# Fitting a nanobody to a strand-and-loop site on a Trichinella cystatin-domain protein

The target is a cystatin domain-containing protein from the parasitic roundworm *Trichinella pseudospiralis*. The binder is a nanobody, a single antibody domain that contacts its target mainly through three loops, CDR1 to CDR3. Both chains are numbered sequentially from their first residue.

Target sequence: MKLMYCILVVLLLAFNEAQEEEDSAPQIGMTGGTLRYDVSDQVVQEKVRKGVFEWDKRRNDGKYHLLQYAVEGSRSGILSSFKILLADAVCSVRTDVFNRYEDVYSHCTRRGSPRECVLEFRYLDERNSEVEC

Starting nanobody sequence: QVQLVETGGGLVQAGGSLRLSCAASGSTSSIKVMGWFRQAPGKEREFVATIYLEFGVTYYADSVKGRFTISRDNGKNMVYLQMHSLKPEDTAIYYCAASLGFRLRTVEEASYWGQGTQVTVSS

Predicted starting complex, target first:
Amino acid sequence: MKLMYCILVVLLLAFNEAQEEEDSAPQIGMTGGTLRYDVSDQVVQEKVRKGVFEWDKRRNDGKYHLLQYAVEGSRSGILSSFKILLADAVCSVRTDVFNRYEDVYSHCTRRGSPRECVLEFRYLDERNSEVEC
Amino acid sequence: QVQLVETGGGLVQAGGSLRLSCAASGSTSSIKVMGWFRQAPGKEREFVATIYLEFGVTYYADSVKGRFTISRDNGKNMVYLQMHSLKPEDTAIYYCAASLGFRLRTVEEASYWGQGTQVTVSS
Repeated sequence: MKLMYCILVVLLLAFNEAQEEEDSAPQIGMTGGTLRYDVSDQVVQEKVRKGVFEWDKRRNDGKYHLLQYAVEGSRSGILSSFKILLADAVCSVRTDVFNRYEDVYSHCTRRGSPRECVLEFRYLDERNSEVEC
Repeated sequence: QVQLVETGGGLVQAGGSLRLSCAASGSTSSIKVMGWFRQAPGKEREFVATIYLEFGVTYYADSVKGRFTISRDNGKNMVYLQMHSLKPEDTAIYYCAASLGFRLRTVEEASYWGQGTQVTVSS
């Protein structure tokens, strides 16, 4: 049932909620459970950059990061996942309070070499992102 | 249910190489991350290496960077730990671990464990 409230339906239901069971693949097009993002799309790039920024802000005692390159991305159920290259920014989340992700790119320079990371966020909601480097 | 089975442990001289394998079986489609931890006698189990299966992104403990390589097969049901330049300090029981979450760096983040395989590095 694709309920309004449990409208994980955009999410093709079975994947994250039923992680222990065999997912009866949804019948829509790319229903092997995975859709590929066009990482060159400006909207996708903005979502990725925002997701990184929101993760930075929640850590409070870390540094901002700068997206150098989004390598690939996919969506499966309610989760969007990206392979990305991140570099440290010289700015600190603790002392440099920014309200928009663009401020990091405008005011902070890169420090050090980028590294491969994974970014995940739910339901196209970058505010709930997680990053693993 | 997921079962993890390690193979490839053994005795090797310092400076030598060894390759560990971990086979995952059962309901493996929900596993996102697999990796290796180790436990030396009298010490706590510690992180060694992990790989995010979909993208092949790898992470290593500082103590093994440049010496160990984690990899996976195309089916994502097999994970390998290639160990080079082994030192006596690498002597431990090596455990395969798997996680249903996207992160696996601590013992608490593991969802499943293997029974372990002994690696002994003699000097």

The site lies on neighbouring target strands, around E72 to K83, E116 to E120 and E130 to E132, with a loop around S24 to M30 alongside. It mixes greasy residues (F82, V118, V131) with many acids (E72, E116, E120, E130, E132).

In the starting design, binder K32 in CDR1 forms a salt bridge with target E120. In CDR2, F55 packs among E72, S81, F82, K83 and V118, while V57 and Y59 extend the contact towards E116 and C133. In CDR3, F102 covers E120 to E132, and R103 and R105 both pair with E132.

Structures and outcomes alike are computed predictions, judged at the binding interface; nothing here is measured. Each variant is compared with the reference, the best design so far.

## 1. Positions 59 and 102

The first variant carries two edits, Y to N at position 59 in CDR2 and F to N at position 102 in CDR3. It comes out far behind in the prediction, so the reference stays. In the reference, Y59 hydrogen-bonds to the backbone of target E132 and packs on E132 and C133, while F102 packs on E120, E130, V131 and E132. The variant settles into no reliable placement, so its new contacts cannot be read. Probably the small, polar asparagines give up too much packing, though the edits are not separated.

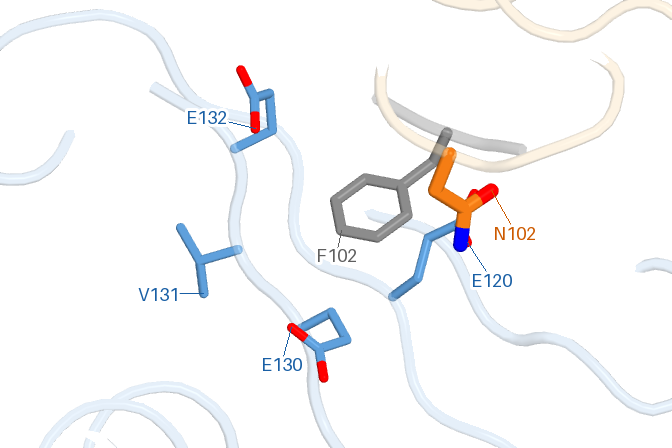
F to N at binder position 102, near target E120, E130, V131 and E132, with the old side chain gray, the new one orange and the target blue. Here and below, any dashes link polar atoms that lie close in one sampled model; the text counts only contacts that most of the models share.

## 2. Positions 55, 102 and 105

This variant combines F to Y at position 55, F to N at position 102 and R to F at position 105. It is expected to reduce affinity greatly, and the reference is unchanged. F55 sits in the pocket lined by target E72, S81, F82, K83 and V118, and R105 pairs with E132 and hydrogen-bonds to the backbone of C133. With no dependable pose, the replacements' contacts stay unknown. One likely cost is R105's positive charge, which phenylalanine cannot supply beside E132.

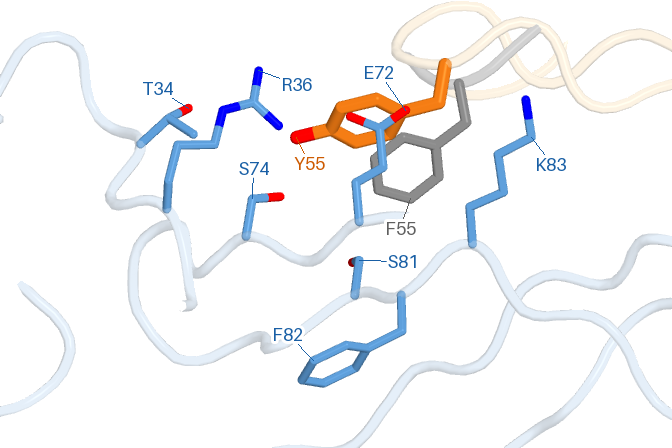
F to Y at binder position 55, near target T34, R36, E72, S74, S81, F82 and K83.

## 3. Positions 54, 102 and 105

Here the edits are E to Y at position 54, F to N at position 102 and R to E at position 105. The prediction puts the variant far behind, and the reference holds. E54, in CDR2, hydrogen-bonds to target S74; F102 and R105 have the roles already described. Again the modelled pose is too uncertain to show what replaces them. Glutamate at 105 would set a negative charge near the target's E132, a plausible source of repulsion.

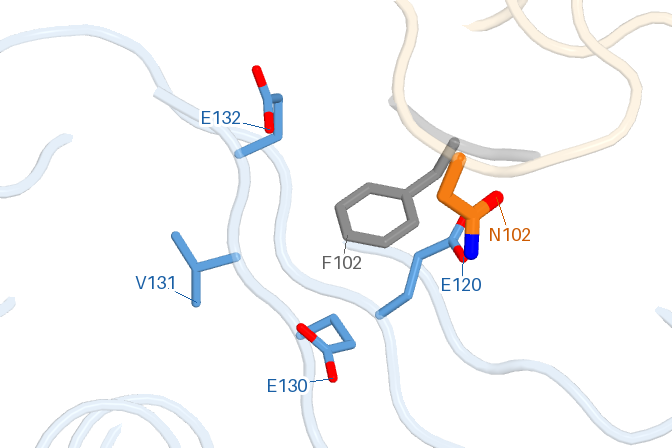
F to N at binder position 102, near target E120, E130, V131 and E132.

## 4. Positions 52 and 103

Two edits are made: Y to F at position 52 in CDR2 and R to A at position 103 in CDR3. The variant falls well behind in the prediction and is not carried forward. Y52 packs on target V118 and hydrogen-bonds to E120, and R103 forms a salt bridge with E132. No trustworthy pose emerges. Phenylalanine lacks the hydroxyl and alanine the charge, so both polar links to the target's acids are probably lost.

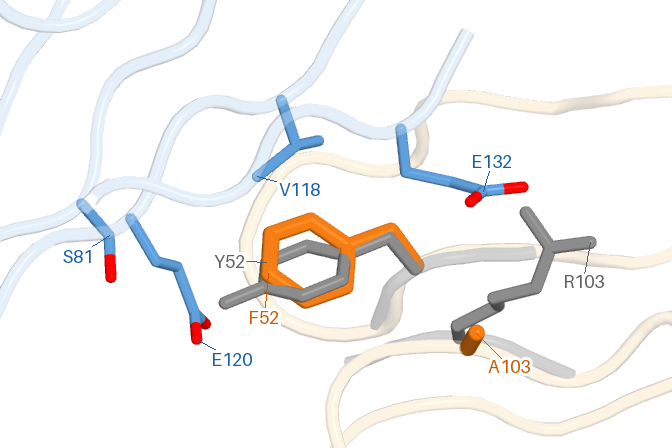
Y to F at binder position 52 and R to A at 103, near target S81, V118, E120 and E132.

## 5. Positions 28 and 102

The next variant has T to V at position 28 in CDR1 and F to I at position 102. It comes out ahead in the prediction and becomes the new reference. Residue 28 has no steady target contact before or after. I102 keeps the packing on E120, E130, V131 and E132 and adds V118. The whole pose shifts: Y52 gains a hydrogen bond to S81, while F55 loses its backbone hydrogen bond to K83 and its packing on V118. Isoleucine's greasy side chain plausibly suits V118 and V131, but the shift and the paired edit blur the credit.

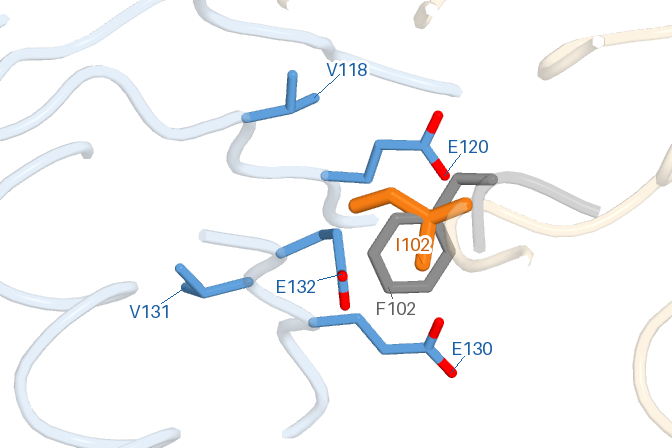
F to I at binder position 102, near target V118, E120, E130, V131 and E132.

## 6. Positions 52 and 104

On the new reference, Y becomes N at position 52 and L becomes S at position 104 in CDR3. The variant is expected to enhance affinity greatly, and it takes over as the reference. The contacts alone do not predict this: N52 keeps packing on target V118 but gives up Y52's hydrogen bonds to S81 and E120, and S104 only grazes E132. F55, however, regains V118 while leaving G73. Perhaps the smaller asparagine leaves F55 more room there.

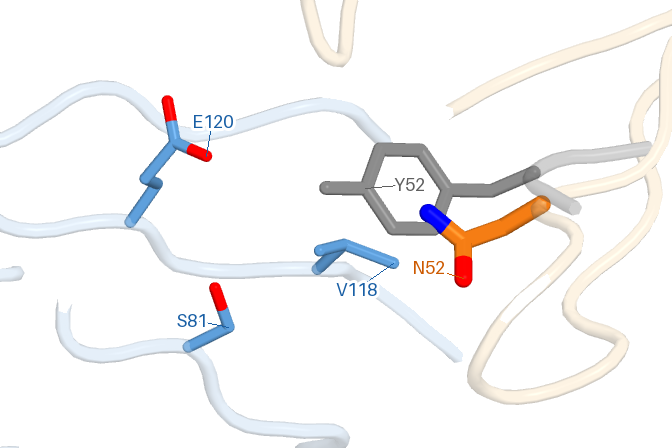
Y to N at binder position 52, near target S81, V118 and E120.

## 7. Positions 59 and 105

Both edits introduce leucine, Y to L at position 59 and R to L at position 105. This variant trails the reference by a wide margin in the prediction, and the reference remains. Y59 holds the backbone of target E132, and R105 combines a salt bridge to E132 with a hydrogen bond to the backbone of C133. The new pose is unreliable, but leucine's side chain can form neither hydrogen bonds nor salt bridges, which likely hurts at this polar edge.

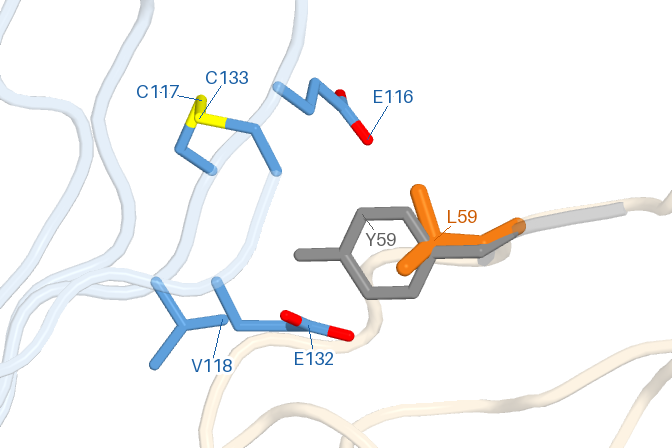
Y to L at binder position 59, near target E116, C117, V118, E132 and C133.

## 8. Positions 52, 59 and 102

Three edits come together: N to R at position 52, Y to F at position 59 and I to L at position 102. The result is far behind in the prediction, leaving the reference in place. N52 packs on target V118, Y59 bonds to the backbone of E132, and I102 spans V118 to E132. None of the new contacts can be trusted. F59 cannot make the tyrosine's side-chain hydrogen bond, a probable part of the loss; the shares of R52 and L102 are unknown.

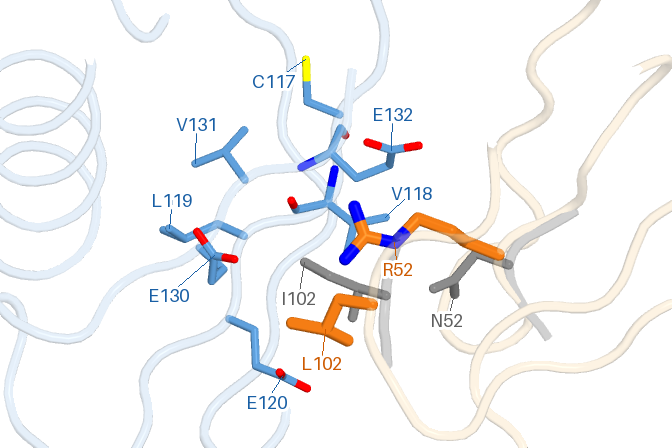
N to R at binder position 52 and I to L at 102, near target C117, V118, L119, E120, E130, V131 and E132.

## 9. Positions 55 and 105

This variant pairs F to Y at position 55 with R to E at position 105. It is expected to reduce affinity sharply, so the reference stands. F55 fills its pocket from target E72 to V118, and R105 anchors to E132 and C133. The model finds no convincing pose. Like charges at binder E105 and target E132 offer a likely reason, while the effect of the added hydroxyl at 55 cannot be isolated.

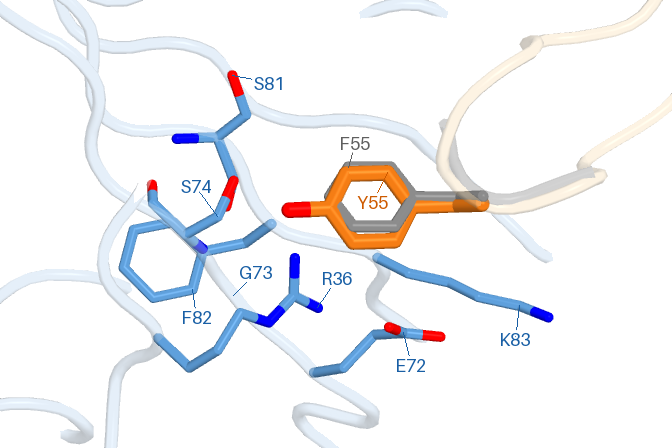
F to Y at binder position 55, near target R36, E72, G73, S74, S81, F82 and K83.

## 10. Positions 28 and 52

The edits are V to I at position 28 and N to Y at position 52. The variant comes out far behind in the prediction, and N52 stays in the reference. This time the contacts are readable. Y52 still packs on target V118 and recovers the hydrogen bond to E120, but F55 loses V118. Residue 28 again touches nothing steadily. The larger tyrosine may crowd F55, yet that one lost contact hardly explains so large a drop.

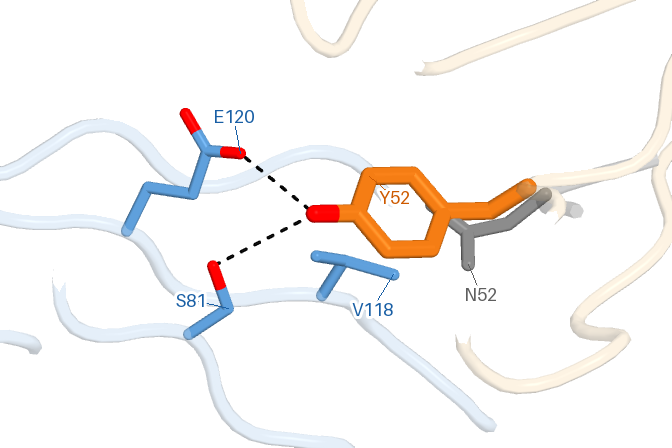
N to Y at binder position 52, near target S81, V118 and E120.

## 11. Positions 27, 55 and 59

Here S becomes K at position 27 in CDR1, F becomes Y at position 55 and Y becomes F at position 59. In the prediction the variant lands far behind, and the reference is kept. S27 has no steady contact, whereas F55 and Y59 hold the target's central pocket and the E132 backbone. No sound pose results. The missing hydroxyl at 59 probably contributes, though three edits share the loss.

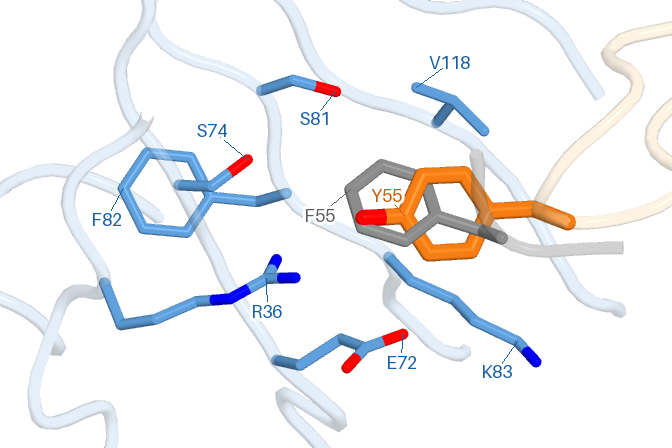
F to Y at binder position 55, near target R36, E72, S74, S81, F82, K83 and V118.

## 12. Positions 30 and 103

This variant has S to A at position 30 in CDR1 and R to Y at position 103. It comes out behind in the prediction, clearly but less drastically than the variant before it, and the reference stays. Residue 30 makes no steady contact either way. Y103 keeps R103's hydrogen bond to the backbone of target V131 and its packing on E132, and adds E130 and V131. More packing does not help here, perhaps because tyrosine lacks arginine's positive charge beside two acids.

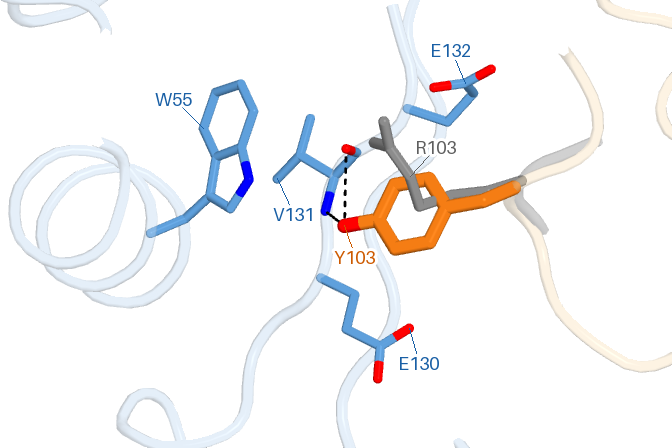
R to Y at binder position 103, near target W55, E130, V131 and E132.

## 13. Positions 29, 30 and 105

Three edits are combined: S to R at position 29 and S to G at position 30, both in CDR1, and R to K at position 105. The variant comes out ahead in the prediction and becomes the reference. K105 still packs on target E132 and bonds to the backbone of C133, though the salt bridge is no longer seen. R29 makes only light contact around S24 to M30, but V28 now packs on P26 and Q27, and M34 on I28. Lysine keeps the positive charge near E132, which probably makes this swap tolerable; the gain cannot be assigned to one edit.

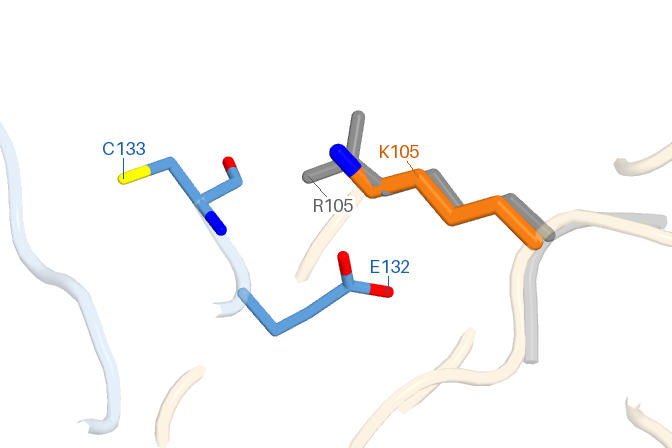
R to K at binder position 105, near target E132 and C133.

## 14. Positions 52, 53 and 59

The edits, all in CDR2, are N to G at position 52, L to Y at position 53 and Y to H at position 59. The variant is expected to reduce affinity strongly, and the reference holds. G52 loses target V118, and H59 keeps C133 but loses its contacts with E132. Y53 does gain a hydrogen bond to the backbone of I28 and packing on G29. Glycine has no side chain to pack, so the gain at the loop probably fails to repay the losses elsewhere.

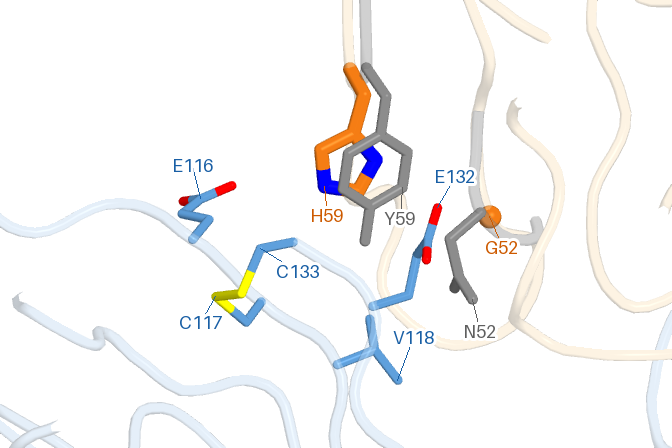
Y to H at binder position 59 and N to G at 52, near target E116, C117, V118, E132 and C133.

## 15. Positions 30 and 103

The last variant carries G to L at position 30 and R to N at position 103. It comes out far behind in the prediction, so the reference is not replaced. G30 has no steady contact, and R103 packs on target E132. The variant's pose is not dependable. Asparagine is shorter and uncharged, a likely handicap beside E132, but the leucine may matter too.

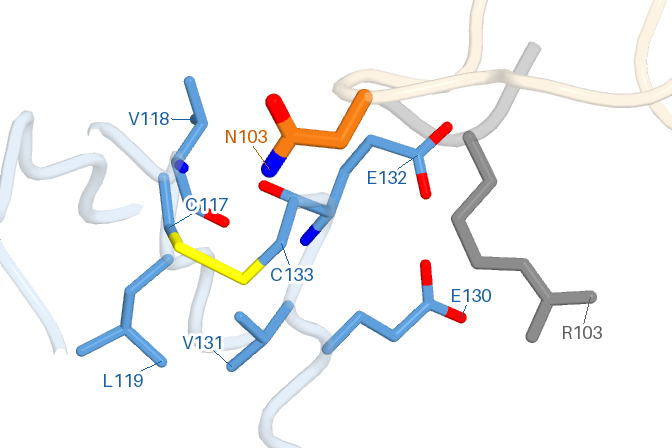
R to N at binder position 103, near target C117, V118, L119, E130, V131, E132 and C133.

## The final design

The best design overall is the variant from trial 13, predicted to be far ahead of the start. It carries V28, R29, G30, N52, I102, S104 and K105.

Final nanobody sequence: QVQLVETGGGLVQAGGSLRLSCAASGSVRGIKVMGWFRQAPGKEREFVATINLEFGVTYYADSVKGRFTISRDNGKNMVYLQMHSLKPEDTAIYYCAASLGIRSKTVEEASYWGQGTQVTVSS

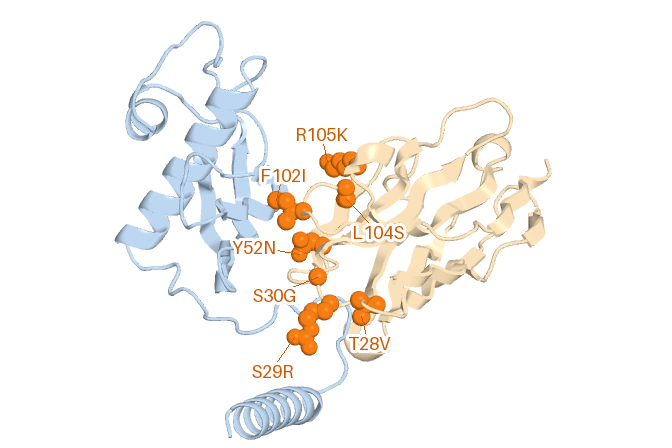
The whole final complex, with the target pale blue, the binder pale orange and the side chains that differ from the start shown as orange spheres.

## What this target wants from a binder

The predictions favor a greasy centre framed by positive charge. At position 55, phenylalanine fills the pocket between target E72 and V118; every variant with tyrosine there falls behind, though always alongside other edits. At 102, isoleucine does best over V118 and V131, asparagine appears only in losing combinations, and leucine is never tested alone. At 52, small asparagine is favored over tyrosine, while phenylalanine, arginine and glycine appear only in variants that fall behind.

The acidic edge asks for basic side chains. Position 105 accepts arginine or lysine near E132, whereas phenylalanine, leucine and glutamate all accompany losses. Arginine is the best choice seen at 103, and K32 pairs with E120. Tyrosine at 59 holds the E132 backbone, and none of its replacements comes out ahead. Near the loop at I28, V28, M34 and L53 supply modest greasy contact.

What to avoid, then, is added negative charge near E132, lost packing over V118, and bulk at position 52. Because every variant combines edits, these remain predicted tendencies, best tested one change at a time.